The binder covers a mixed surface on its target, a bacterial AraC effector-binding domain-containing protein. Helices, strands and loops all contribute, offering aromatic and aliphatic side chains to pack against and polar groups for hydrogen bonds.

Target sequence: MEIKKCIKSSFSVIGKEGSSNDGNGFVNKLWENANKHFNEVEFLAKKDEKGNVLGIWGLMSDFSRKFNPWKENFTRGLYLAGVEVMDDAQPPDTWIKWIVPPFEYLYIKVDNKYGEAFNYVLNYMDNNNIKLEGAVFDYNCPEENGQLYLFFPIRRL

Starting minibinder, 66 residues: MITYSIHLISASPDGKEVKASYSAFEDGELVFYVDVYLDENGKWRVADPDGISEEEAEEIVDEYFN

Here is the predicted structure of the unmutated complex.
């Protein structure tokens, strides 16, 4: 397993938004909804040179949508299940746009067990006195057939 | 077609309060999910299965998380 580091400028995601107030399984249902209705926003998706959608993101924020940690001992907040879009894209009805601020990230490819990859990065951060600057983001890379990556924001820019 | 995904639900800045979920979809329809959490010993545990048995949920956690 290899931990990588990058800086990403601000980027935009259009997705189905829900909150911890929506009940059990709300994240799973957001992904069901977003996947079933992806054709409604696919034309807004940012694409690579081969025409592949650039990224599928699972994002979390407190209710301010400024990517602060969830409230009430990390039990209350917002989730967005979405696709990376061009910065000027406007969300159609029932879709919401989030703008991710510039962050520095540690990131890792999940090519075996999810928990092993997650724990590996947490141990690295603990050993190096690095703290999360928010929640961890899920990234599915469409070019790599949906390969999952975890992005750990470690510094706001 | 049956597909699977894992999504993070929430994580604390110190990494001690972490929840995720494993989902199964059949032809785009959610069939079952397993909510999981990271315990104080660094082991992932079943929190709340839906649409499958506790035993099947434990097998998923062992295979994909631990």
């Amino acid at each position: 397993m290899e931990i990588k580091k990058c800086i990403k400028s601000s980027f935009s995601v259009i997705g189905k938004e829900g909150s911890s107030n929506d009940g059990n399984g709300f994240v799973n249902k957001l992904w069901e909804n977003a996947n079933k209705h992806f054709n409604e926003v696919e034309f807004l998706a940012k694409k690579d040179e081969k025409g592949n959608v650039l990224g599928i993101w699972g994002l979390m924020s407190d209710f301010s949508r400024k990517f602060n940690p969830w409230k009430e001992n990390f039990t209350r907040g917002l989730y967005l299940a979405g696709v990376e879009v061009m910065d000027d894209a406007q969300p159609p009805d029932t879709w919401i746009k989030w703008i991710v601020p510039p962050f520095e990230y540690l990131y890792i490819k999940v090519d075996n067990k999810y928990g092993e990859a997650f724990n590996y990065v947490l141990n690295y951060m603990d050993n190096n006195n690095i703290k999360l600057e928010g929640a961890v983001f899920d990234y599915n890379c469409p070019e790599e057939n949906g390969q999952l990556y975890l992005f750990f924001p470690i510094r706001r820019l | 077609m049956i597909t699977y995904s894992i999504h993070l639900i929430s994580a604390s800045p110190d990494g001690k309060e972490v929840k995720a979920s494993y989902s199964a979809f059949e032809d785009g329809e959610l069939v079952f999910y397993v909510d999981v959490y990271l315990d104080e010993n660094g082991k992932w545990r079943v929190a709340d299965p839906d649409g499958i048995s506790e035993e099947e949920a434990e097998e998923i956690v062992d295979e994909y998380f631990n």

Nothing here is measured at the bench: all structures and effects on binding are computed. Each design makes one or two swaps in the best design so far, initially the starting binder.

## Design 1: L8Y

What does L8Y, in the binder's first strand, do?

Prediction: Predicted binding is greatly reduced. Binder Leu8 rests against target Met60, Phe118 and Val136, and its backbone hydrogen-bonds to Asp138. With tyrosine, the binder cannot be placed reliably. A bulky ring with a polar tip probably suits this hydrophobic spot poorly.

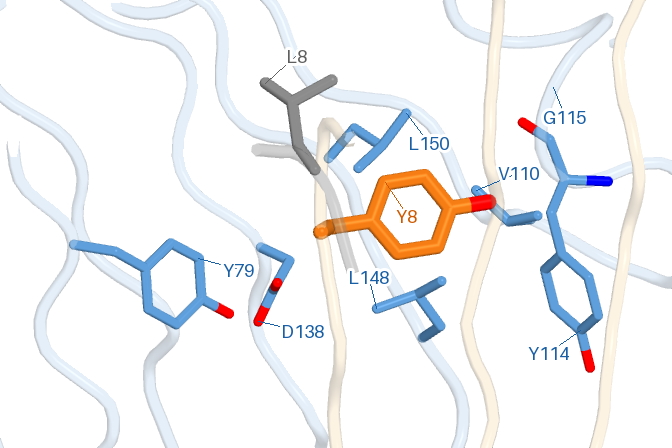
L8Y, with the old side chain gray, the new one orange, and target residues including Tyr79, Tyr114 and Asp138 blue. Each close-up shows one of several predicted models, with close polar atoms joined by dashes; the description keeps to bonds found in a majority of the models.

## Design 2: V18N

How does V18N, in the second strand, fare?

Prediction: The swap sharply reduces predicted binding. Asparagine still touches target Phe118, as valine does, but a polar amide is probably a poorer partner for that ring. Binder Ala11 gains contact with target Val136, while binder Tyr33 and Trp44 lose their hydrogen bonds to target Gly25 and Asn119.

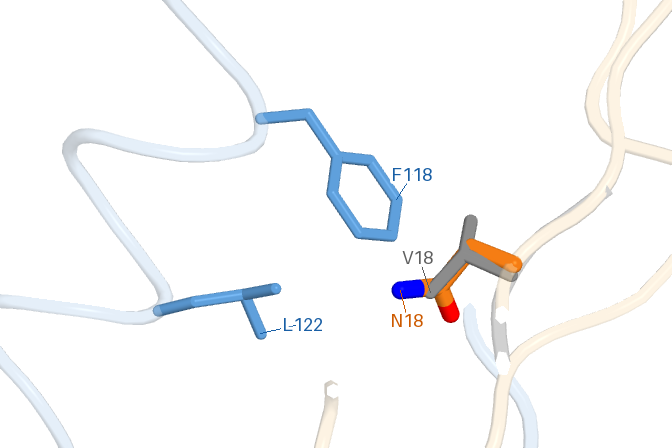
V18N beside target Phe118 and Leu122.

## Design 3: Y33I

What follows from Y33I in the third strand?

Prediction: Predicted binding is much reduced. Binder Tyr33 lies against target Gly25 and Asn28 and hydrogen-bonds to the Gly25 backbone. Isoleucine keeps only the Asn28 contact, suggesting that tyrosine's reach and hydroxyl matter here.

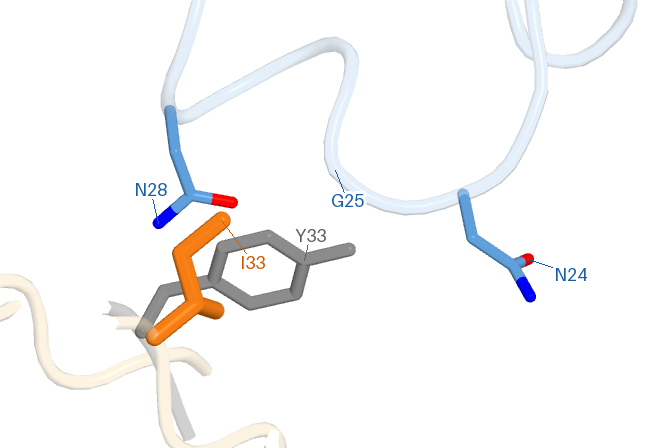
Y33I with target Asn24, Gly25 and Asn28.

## Design 4: E17K

What happens when E17K reverses a charge in the loop after the first strand?

Prediction: The reversal reduces predicted binding. Binder Glu17 leans on target Phe74, whereas lysine touches and hydrogen-bonds to Asn73 instead. The new polar contact may not repay the lost packing. The starting binder remains the best design so far.

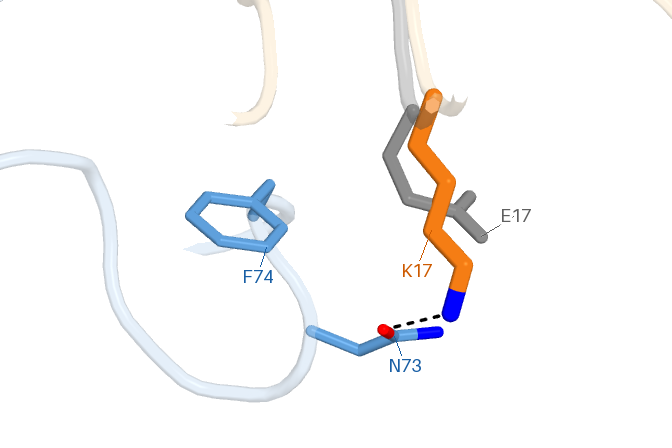
E17K near target Asn73 and Phe74.

## Design 5: H7R/E29D

How does H7R/E29D, in the first and third strands, compare?

Prediction: Together the swaps improve predicted binding, and both are carried forward. Binder His7 touches and hydrogen-bonds to target Trp31; the longer arginine keeps the packing and bonds to Asn140 instead. Binder Asp29, like the glutamate it replaces, forms a salt bridge with target Lys36 and sits near the like-charged Glu32, but it no longer packs against Lys36. Neither swap is tested alone, so neither can take the credit.

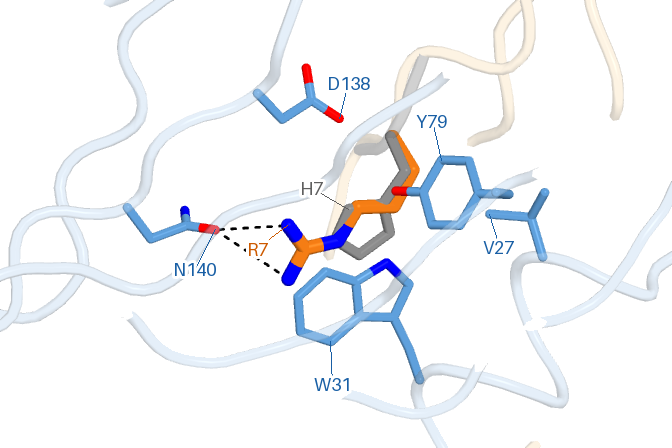
H7R among target Val27, Trp31, Tyr79, Asp138 and Asn140.

## Design 6: G15L

What comes of adding a loop side chain with G15L?

Prediction: Predicted binding is improved. Binder Gly15 only grazes target Leu122, while leucine nestles against Leu122, Met125, Leu132 and Phe152. Covering this hydrophobic patch probably explains the gain. Leu15 joins the best design so far.

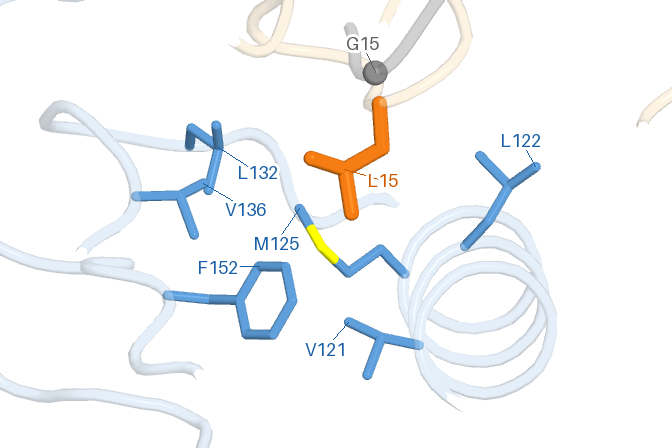
G15L with target Leu122, Met125, Leu132 and Phe152.

## Design 7: L30M

What is the effect of L30M in the third strand?

Prediction: It leaves predicted binding essentially unchanged, and the binder keeps Leu30. Both residues touch target Asn28 and use their backbone to hydrogen-bond to Glu32. Similar in size and greasiness, they appear to do the same job.

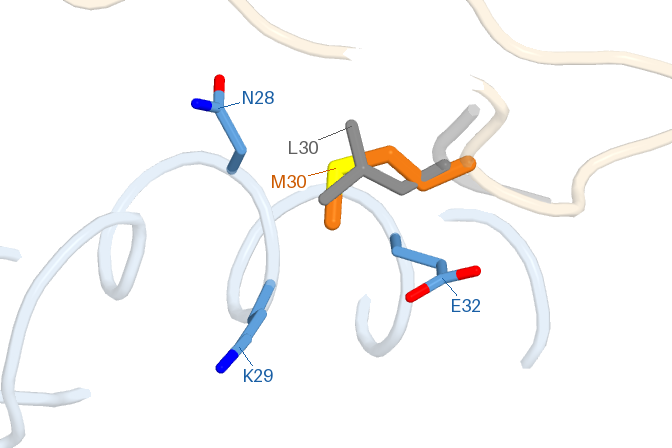
L30M beside target Asn28, Lys29 and Glu32.

## Design 8: A11P

How does the binder respond to A11P at the end of its first strand?

Prediction: Predicted binding is reduced. Binder Ala11 skims target Pro69, Phe74 and Val136, while proline presses against Met60 and Ala135. Binder Gly42 and Trp44 gain hydrogen bonds to target Asn119, but binder Ile9 loses target Trp70 and binder Leu15 loses target Phe152. Proline's rigid backbone may shift the packing on either side of it.

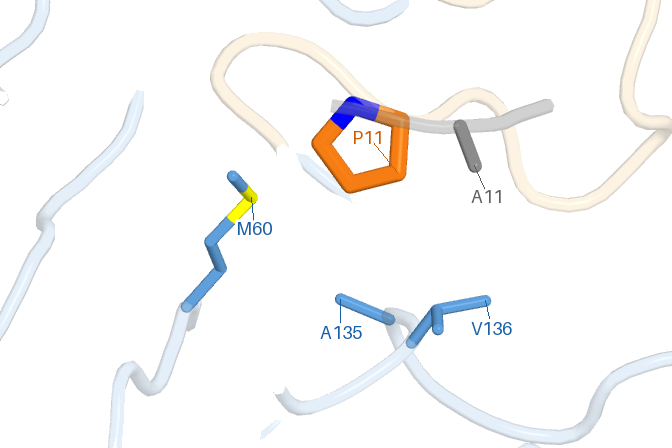
A11P with target Met60, Ala135 and Val136.

## Design 9: S10Y

What does S10Y do in the same strand?

Prediction: Tyrosine improves predicted binding and is carried forward. Binder Ser10 touches target Trp70 and hydrogen-bonds to the Phe74 backbone. Tyrosine gives up that bond but packs against both aromatic residues, plausibly a favorable trade.

Shifts elsewhere may contribute. Binder Lys16 gains a salt bridge with target Asp126, the backbone of binder Gly42 bonds to target Asn119, and target Phe118 now meets binder Leu15 instead of Leu8.

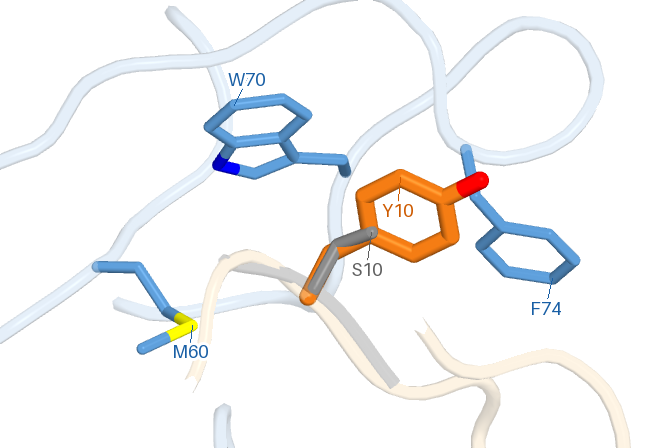
S10Y near target Met60, Trp70 and Phe74.

## Design 10: L8M/L38M

How does L8M/L38M, in the first and third strands, fare?

Prediction: Predicted binding is about unchanged, and neither swap is kept. Binder Met8 preserves leucine's contacts with target Met60, Val136 and Asp138 and adds Phe118. Binder Met38 settles against target Phe118 and Leu122, which leucine only brushes. These and other added contacts bring no evident gain, perhaps because flexible methionines cost more to hold still.

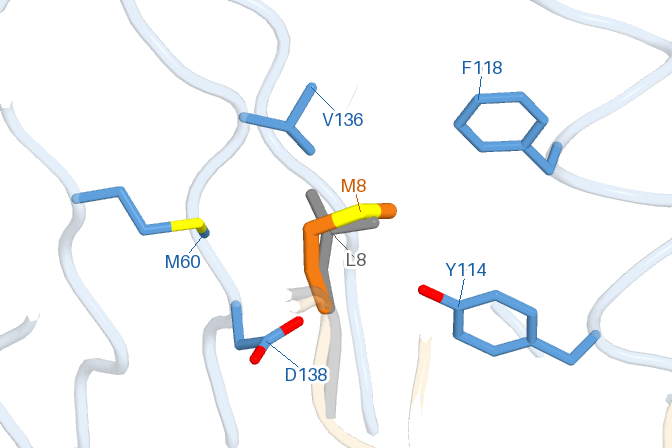
L8M among target Met60, Tyr114, Phe118, Val136 and Asp138.

## Design 11: L15D/W44N

What follows from L15D/W44N, in the loop and fourth strand?

Prediction: The pair greatly reduces predicted binding, and no dependable bound arrangement emerges. In the best design so far, binder Leu15 covers target Phe118, Val121, Leu122, Met125, Leu132 and Phe152. Binder Trp44 lies against target Gly115 and Phe118 and hydrogen-bonds to Asn119. Short polar replacements probably forfeit much of that packing, though their effects cannot be separated.

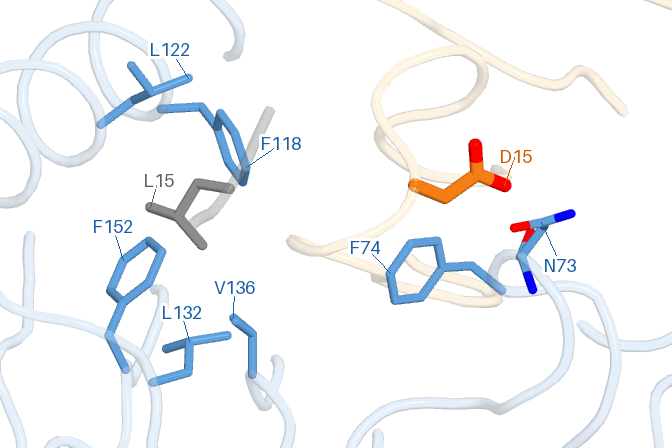
L15D, superimposed on the earlier design's pose, with target Phe118, Leu122, Leu132 and Phe152.

## Design 12: S23P

What happens with S23P in the second strand?

Prediction: Predicted binding is severely reduced, and the binder's placement becomes uncertain. Binder Ser23 touches and hydrogen-bonds to target Asn28. Proline lacks both the hydroxyl and a backbone NH, so it may remove that bond and distort the strand.

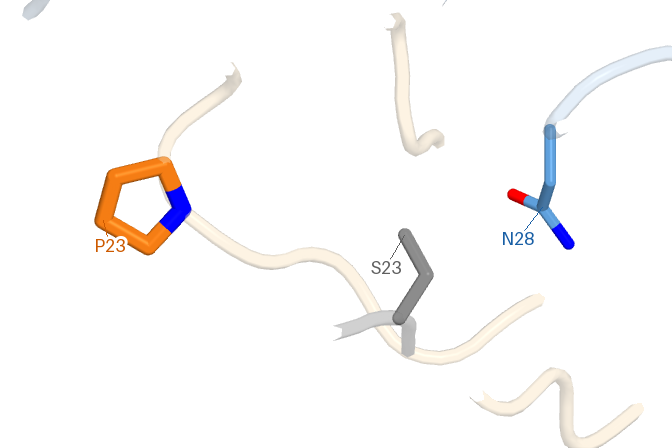
S23P, overlaid on the earlier design's pose, beside target Asn28.

## Design 13: D14S

What does removing a loop charge with D14S do?

Prediction: Predicted binding stays roughly level, so the binder retains Asp14. Aspartate hardly reaches target Leu122 and Lys131, while serine hydrogen-bonds to Glu72 through backbone and side chain. Among other shifts, binder Arg7 gains a salt bridge with target Asp138, but binder Ile9, Tyr10 and Ser12 lose packing against target Trp70 or Phe74. Gains and losses may cancel.

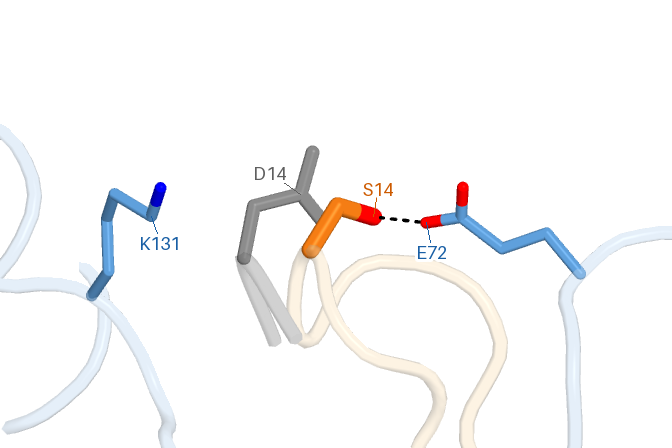
D14S with target Glu72 and Lys131.

## Design 14: L8H/L30V

How does L8H/L30V, in the first and third strands, compare?

Prediction: The result is a large reduction in predicted binding, with no trustworthy pose. Histidine puts a polar ring where binder Leu8 meets target Met60 and Val136, and valine shortens binder Leu30 beside target Asn28 and Glu32. The L8Y result makes histidine a suspect, but valine may also contribute.

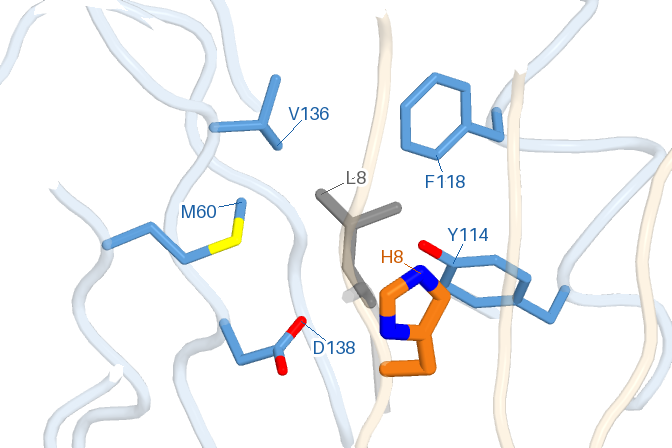
L8H near target Met60, Tyr114, Phe118, Val136 and Asp138.

## Design 15: L15E/D35L

What comes of L15E/D35L, in the loop and third strand?

Prediction: Predicted binding is strongly reduced. Binder Glu15 keeps leucine's contacts with target Leu122, Met125 and Leu132 but loses Phe118, Val121 and Phe152. Binder Leu35 meets target Asn24, whereas aspartate grazes Asn28. Also lost are the binder's salt bridge with target Asp126 and its hydrogen bonds to the target's Leu132 and Gly25 backbones. A charge on the hydrophobic patch is probably costly, though neither swap is isolated.

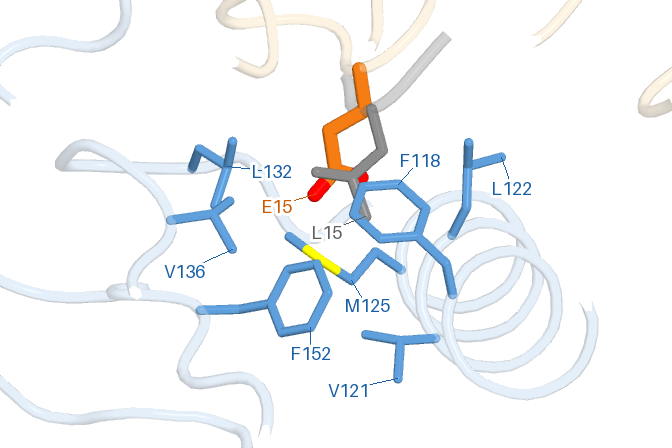
L15E among target Phe118, Val121, Leu122, Met125, Leu132 and Phe152.

## Design 16: G28Y

What is the effect of G28Y, between the second and third strands?

Prediction: Predicted binding is practically unchanged, and the swap is not kept. Binder Gly28 makes only glancing contact with target Glu32 and Lys36, while tyrosine lies against Asn35 and Lys36. Covering these polar residues with a ring may offer little.

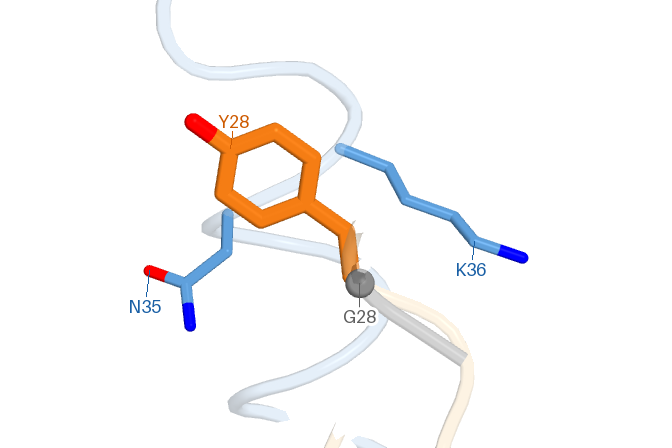
G28Y beside target Asn35 and Lys36.

## Design 17: L8F/I9L

How do the neighboring first-strand swaps L8F/I9L fare?

Prediction: They reduce predicted binding. Binder Phe8 keeps leucine's contacts and adds target Phe118, while binder Leu9 holds target Val27 but loses Trp70. Binder Leu15 also loses target Phe118, and binder Lys16 its salt bridge with target Asp126. Crowding by the ring, altered branching at position 9, or both could be responsible.

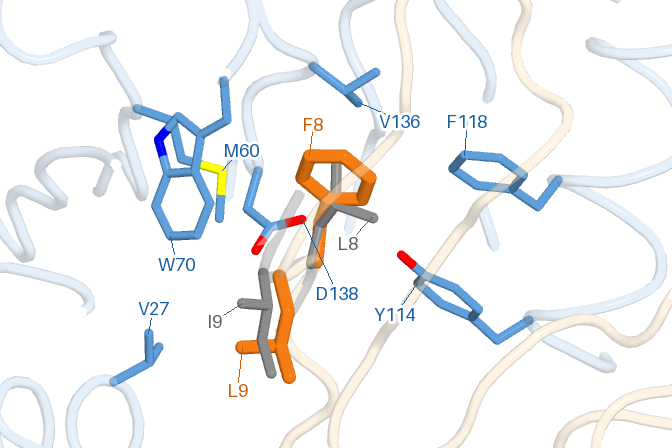
L8F/I9L with target Val27, Met60, Trp70, Phe118 and Val136.

## What this target wants

The best overall is Design 9, carrying H7R/S10Y/G15L/E29D. Its predicted binding is greatly improved over the start, and its interface is modelled with confidence.

Final sequence: MITYSIRLIYASPDLKEVKASYSAFEDGDLVFYVDVYLDENGKWRVADPDGISEEEAEEIVDEYFN

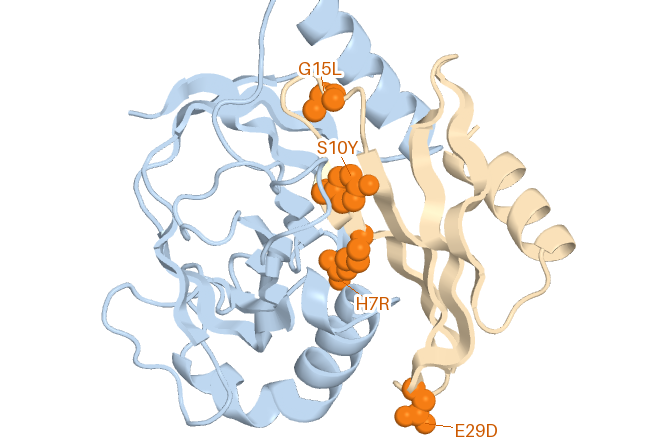
The final complex, with the target pale blue, the binder pale orange, and side chains that differ from the start as orange spheres.

The predictions favor hydrophobic side chains matched to hydrophobic surface. Binder Leu15 covers the patch around target Leu122 and Phe152, and binder Tyr10 meets target Trp70 and Phe74. Binder position 8 suits leucine, or apparently methionine, against target Met60 and Val136, while binder Val18 supplies a nonpolar partner for target Phe118. Binder Ile9 and Trp44 also look worth keeping, though each is changed only in a pair.

Among polar contacts, the predictions favor binder Ser23 and Tyr33 as hydrogen-bond partners for target Asn28 and Gly25. They also favor binder Arg7 and Asp29 together, facing target Asn140 and Lys36.

They argue against polar rings at binder position 8, asparagine at 18, lysine at 17, proline at strand positions 11 and 23, and probably a negative charge at 15. Extra contacts alone do not ensure better predicted binding: the single swaps that help both add packing against hydrophobic parts of the target.